# Reading a nanobody interface with a streptococcal DUF1828 protein

The target is a DUF1828 domain-containing protein from Streptococcus, possibly a single domain of it, and the binder is a 120-residue nanobody.

Target sequence: MENKILYELPMFSALLSVSPEVEFKGRDVNITLRGYDDDDNFYIVILKFYGVFEFRKTYSHFANHGKAYDRVLEIINSDRLQQLKLNNRQLFNVLQNSSTPLRHFNLLLDSYDTYNIICSGFEVIDDGFG

Starting nanobody: QVQLVESGGGLVQAGGSLRLSCAASGSISYVLLMGWYRQAPGKQREVVATSWNYVPPQYADSVKGRFTISRDNDKNTVDLQMNNLKPEDTADYYCRARVIDDDGDSYDYWGQGTQVTVSS

Every structure and outcome here comes from computation, not from an assay. Numbering runs sequentially along each chain, with no antibody scheme.

The starting design sits against strands from both ends of the target's chain. In the binder's CDR1, Tyr30 hydrogen bonds to the backbone of target Ile5, and Leu32 rests against Ile5 and Leu6. In CDR2, Trp52, Tyr54 and Val55 together cover target Lys4, Leu6, Tyr7 and Phe122, while Thr50 joins framework Val47 against target Phe129.

CDR3 supplies polar contacts. Its Arg98 and Ser106 engage target Glu8, Asp105 pairs with target Lys67, and the backbone of Gly104 bonds to target Arg71.

Each step changes the best design so far, called the template, and is compared with it.

## 1. V55L

With V55L, the binder's predicted hold on the target tightens greatly. Valine at this CDR2 position lies against target Leu6 and Phe122. Leucine keeps both and also reaches Tyr7, so its extra length probably fills this hydrophobic patch better. Binder Tyr37 and Arg96 also gain hydrogen bonds to the backbone of target Gly128 and Phe129, respectively. V55L enters the template.

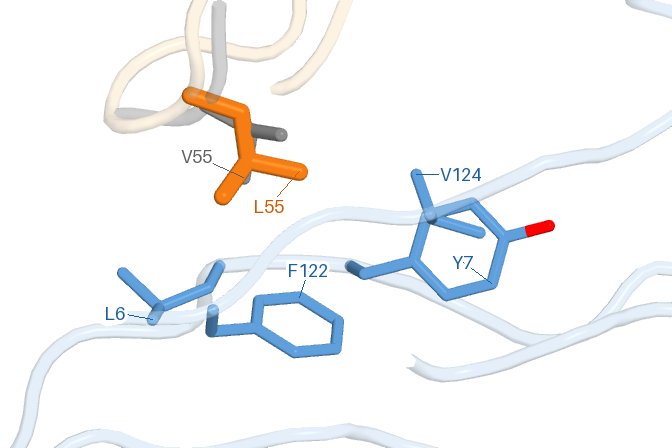
V55L beside target Leu6, Tyr7, Phe122 and Val124, with the old side chain gray, the new one orange and target residues blue. Throughout, dashed lines are the polar contacts of just the one model drawn; the text follows the consensus of the predictions, so the two can differ.

## 2. Q58Y + S106T

Q58Y + S106T is a large predicted regression from the template. In CDR2, Gln58 only grazes target Val124 and Asp126, and tyrosine merely brushes Asp127. In CDR3, Thr106 keeps serine's hydrogen bond to target Glu8 and adds one to Arg71.

That looks harmless locally, but binder Tyr37 loses its bond to target Gly128, and binder Leu55 comes off Leu6. The interface seems to shift, and neither change can be blamed alone. The template stays.

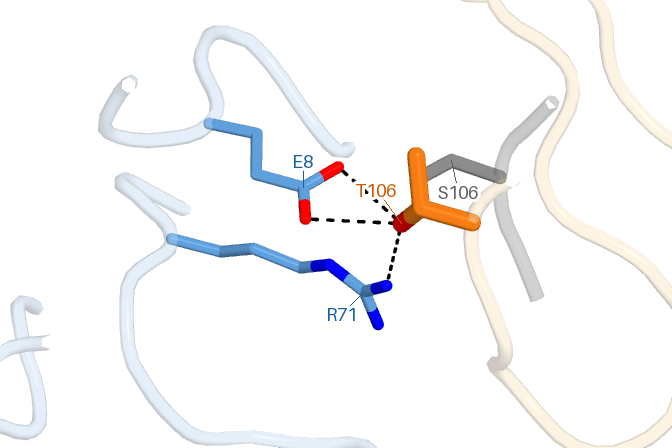
S106T with target Glu8 and Arg71.

## 3. W52L + D103E

W52L + D103E sharply weakens predicted binding. The variant has no reliable placement on the target, so its contacts cannot be read. In the template, Trp52 lies against target Tyr7 and Glu8, while CDR3 Asp103 hardly meets Lys67. Losing the broad aromatic ring is the likelier cause, though the pair leaves that unproven. Both changes are dropped.

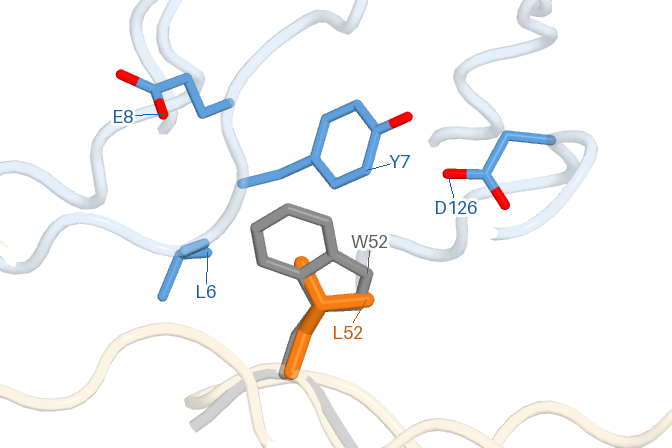
W52L laid onto the template's pose, near target Leu6, Tyr7, Glu8 and Asp126.

## 4. W52Y + Y54D

With W52Y + Y54D, the modelled grip tightens. Tyr52 keeps a ring against target Tyr7 but gives up the contact with Glu8. At binder position 54, a tyrosine resting on target Lys4 and Leu6 becomes an aspartate that forms a salt bridge with Lys4.

Binder Leu32 gains contact with target Leu6 and Tyr7, and binder Val47 with Phe129, although Arg96 loses its bond to the Phe129 backbone. Charge pairing and a closer fit could both contribute. Both changes are carried forward.

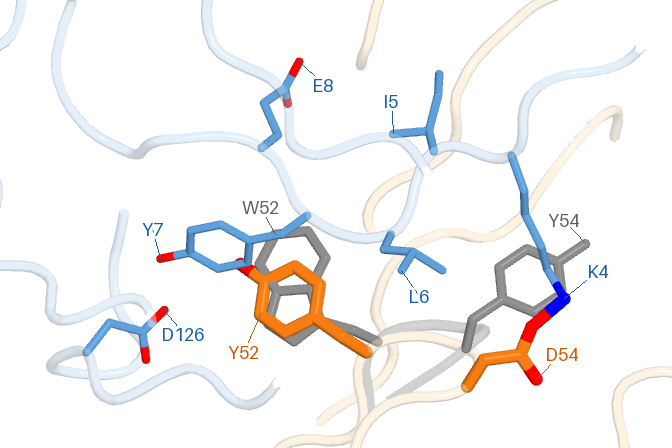
W52Y and Y54D among target Lys4, Ile5, Leu6, Tyr7, Glu8 and Asp126.

## 5. S106E

S106E marks a steep computed decline from the template. Binder Ser106 hydrogen bonds to target Glu8, whereas the glutamate variant finds no dependable binding position. A longer, negative side chain facing another carboxylate would plausibly bring both repulsion and crowding. Serine stays.

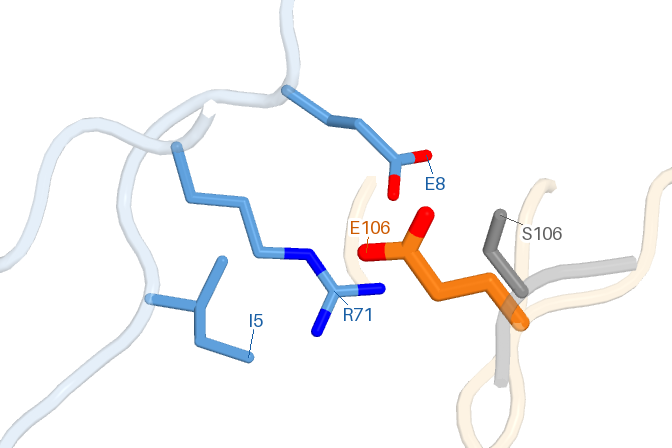
S106E laid onto the template's pose, near target Ile5, Glu8 and Arg71.

## 6. L32V + D105E

L32V + D105E is expected to weaken binding substantially. Binder Leu32 nestles against target Ile5, Leu6 and Tyr7, which the shorter valine only skims. Binder Asp105 forms a salt bridge with target Lys67, but glutamate holds no lasting contact despite having the same charge.

Each change preserves chemistry while altering reach, and each gives up an interaction. Their shares of the loss are unknown, and neither is kept.

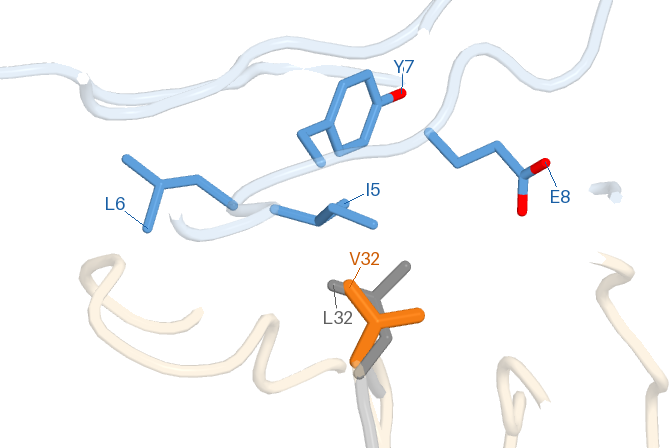
L32V against target Ile5, Leu6, Tyr7 and Glu8.

## 7. I100V

With I100V, the predicted hold is essentially unchanged. CDR3 Ile100 makes only glancing contact with target Ile5, Glu8 and Arg71, and valine still grazes Ile5 and Arg71. Binder Ser106 gains a bond to Arg71, while binder Leu32 slips off Tyr7. Position 100 appears peripheral enough to spare a methyl group. The template keeps isoleucine.

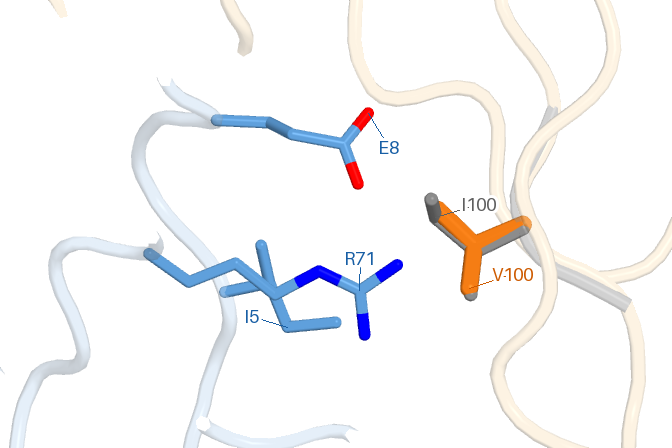
I100V near target Ile5, Glu8 and Arg71.

## 8. Y30R + D54Y

Y30R + D54Y falls far behind the template in predicted binding. Binder Arg30 trades tyrosine's hydrogen bond to the target Ile5 backbone for a salt bridge with Glu2. Binder Tyr54 lies along target Lys4, Ile5 and Leu6, but cannot pair with the lysine's charge as aspartate does.

Binder Leu32 also leaves target Leu6 and Tyr7, and Tyr37 loses its bond to Gly128. The new contacts apparently fail to make up for those displaced. The template stands.

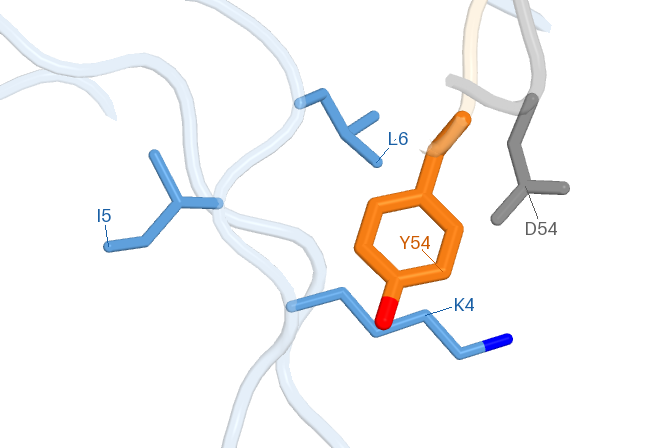
D54Y beside target Lys4, Ile5 and Leu6.

## 9. Y30W + G104L

Y30W + G104L weakens modelled binding. Binder Trp30 leans on target Ile5 but lacks the backbone hydrogen bond that tyrosine makes. Binder Leu104 retains glycine's backbone bond to target Arg71 and adds contact with Lys67, while Leu32 loses Tyr7.

The missing bond at position 30 may matter, but so may restricting a flexible glycine in CDR3. Neither change is adopted.

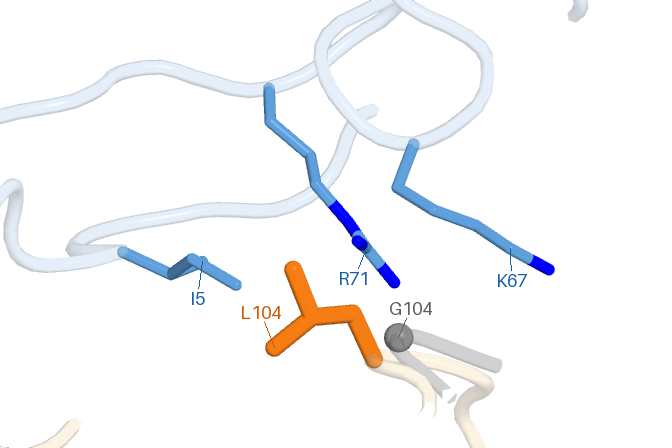
G104L with target Ile5, Lys67 and Arg71.

## 10. S106D

With S106D, the computed hold loosens dramatically. The model cannot settle on a complex that replaces the one in which binder Ser106 bonds to target Glu8. Aspartate is shorter than the glutamate of step 5 and fares similarly, suggesting that length alone is not the problem. A negative charge seems a poor substitute for a hydroxyl facing Glu8. Serine remains.

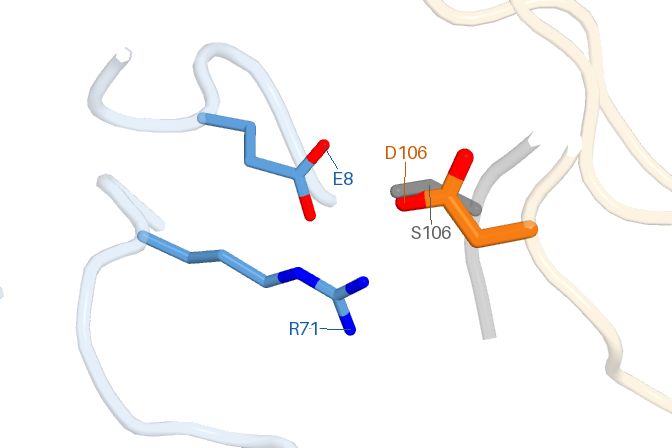
S106D laid onto the template's pose, near target Glu8 and Arg71.

## 11. T50L + Y52F

T50L + Y52F is a major predicted setback for the binder. In the template, Thr50 lightly touches target Gly128, whereas leucine presses against Asp127. Phe52 still meets target Tyr7, just as tyrosine does.

Binder Tyr37 loses both its bond and its packing with target Gly128, and Gln58 loses a bond to Asp126. The bulkier leucine may disturb this terminal loop, though a role for the missing hydroxyl at 52 cannot be excluded. The template is retained.

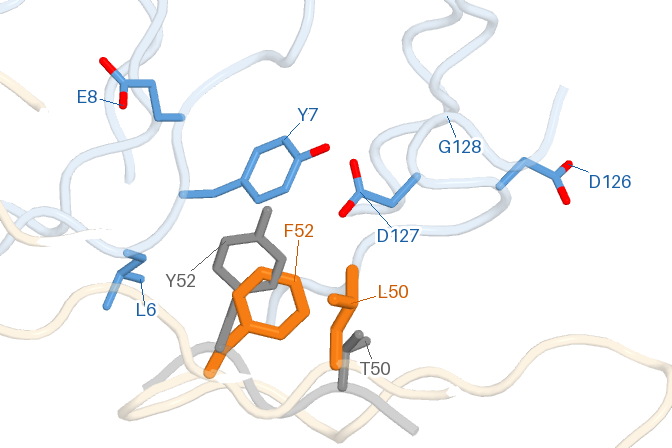
T50L and Y52F with target Leu6, Tyr7, Glu8, Asp126, Asp127 and Gly128.

## 12. Y52W + R96F

Y52W + R96F is predicted to reduce binding. Binder Trp52 extends the contact with target Tyr7 to Glu8 and Phe129. In CDR3, however, Arg96 hydrogen bonds to the backbone of target Gly128 and Gly130, and phenylalanine makes no persistent contact. Binder Tyr37 lets go of Gly128 as well.

The lost bonds are a plausible cause, although the pair does not isolate them. Both changes are set aside.

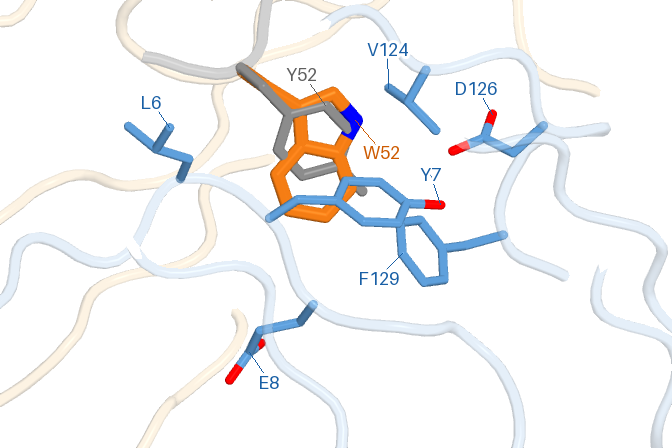
Y52W among target Leu6, Tyr7, Glu8, Val124, Asp126 and Phe129.

## 13. R96T

With R96T, the expected grip becomes much looser. Binder Thr96 touches target Phe129 but makes neither of arginine's bonds to Gly128 and Gly130. Binder Arg98 also loses its bond to Gly130, and Tyr37 its packing against Gly128.

Together with step 12, this suggests that the target's tail needs a long hydrogen bond donor here. Arginine's positive charge may also suit this acidic end of the chain. Arg96 stays.

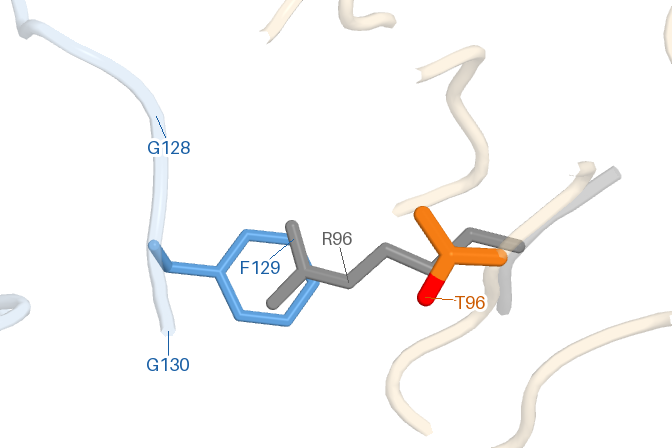
R96T beside target Gly128, Phe129 and Gly130.

## 14. L32K + D103W

L32K + D103W ranks far below the template in modelled binding, and no trustworthy complex emerges. Lysine puts a charge where binder Leu32 meets target Ile5, Leu6 and Tyr7. Tryptophan adds bulk where binder Asp103 only brushes target Lys67.

Disrupting the hydrophobic contact would fit step 6. Still, position 103 also changes in step 3, so it may matter more than its light contact implies. Neither change is kept.

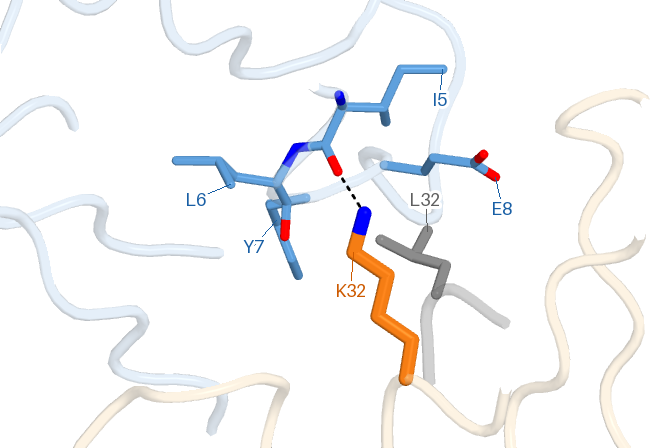
L32K laid onto the template's pose, near target Ile5, Leu6, Tyr7 and Glu8.

## 15. D54Y

D54Y heavily weakens predicted binding. It removes the aspartate that pairs with target Lys4, and the variant's placement becomes uncertain.

This reverses half of step 4 and shows that Asp54 matters in the current template, probably through its salt bridge. Earlier designs do accommodate Tyr54 alongside Trp52, so the size of the penalty may depend on its neighbours. Aspartate is retained.

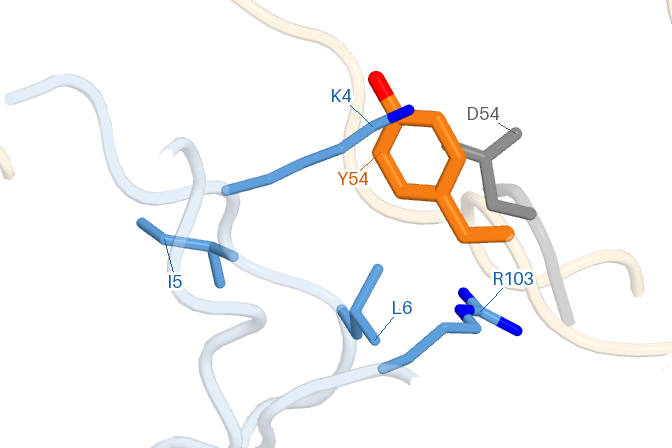
D54Y laid onto the template's pose, near target Lys4, Ile5, Leu6 and Arg103.

## 16. G104I + S106I

With G104I + S106I, the predicted hold slackens severely, leaving no credible arrangement to inspect. In the template, binder Gly104 bonds through its backbone to target Arg71, and Ser106 bonds to Glu8. Isoleucine would constrain the backbone at 104 and cannot supply a hydroxyl at 106. Either could unsettle CDR3, and the template is left as it is.

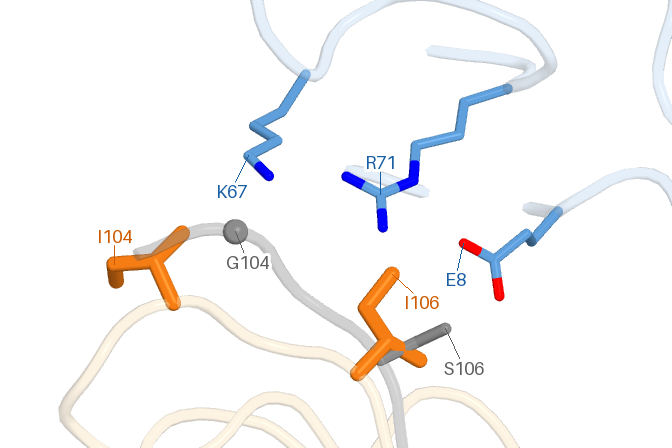
G104I and S106I laid onto the template's pose, near target Glu8, Lys67 and Arg71.

## The resulting design

The best design is the one from step 4, carrying W52Y + Y54D + V55L, all in CDR2. It is predicted to bind far better than the start, and its interface is modelled with confidence.

Final nanobody: QVQLVESGGGLVQAGGSLRLSCAASGSISYVLLMGWYRQAPGKQREVVATSYNDLPPQYADSVKGRFTISRDNDKNTVDLQMNNLKPEDTADYYCRARVIDDDGDSYDYWGQGTQVTVSS

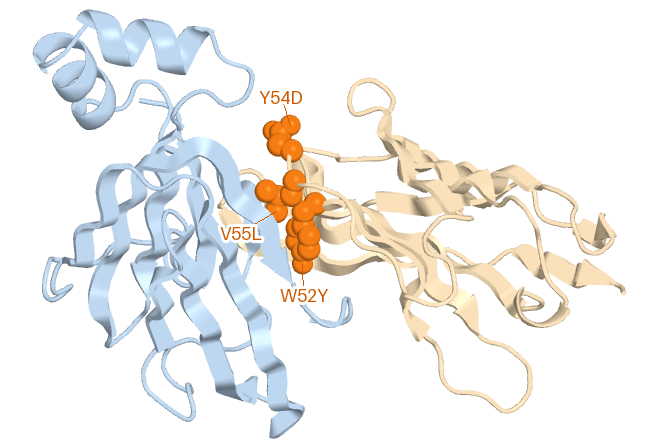
The whole final complex, with the target pale blue, the binder pale orange and side chains that differ from the start as orange spheres.

## What this target wants

Along the target's first strand, the predictions favor hydrophobic side chains with enough reach: binder Leu55 against Leu6 and Phe122, and Leu32 across Ile5, Leu6 and Tyr7. They also favor an aromatic ring at binder position 52 against Tyr7, an aspartate at 54 facing Lys4, and Tyr30 bonding to the Ile5 backbone.

At the target's tail, they favor hydrogen bond donors. Binder Arg96, Arg98 and Tyr37 hold the backbone of Gly128 and Gly130, Gln58 bonds to Asp126, and Tyr37 and Val47 cover Phe129. Around target Glu8, Lys67 and Arg71, the preferred binder residues are Arg98, Gly104, Asp105 and a small, neutral Ser106.

The clearest things to avoid are an acid at binder position 106, loss of Arg96 and a return to tyrosine at 54, each costly by itself in the predictions. Shortening or charging Leu32, lengthening Asp105, replacing Tyr30 and adding bulk at 50 or 104 also look unfavorable, but that evidence comes only from paired changes.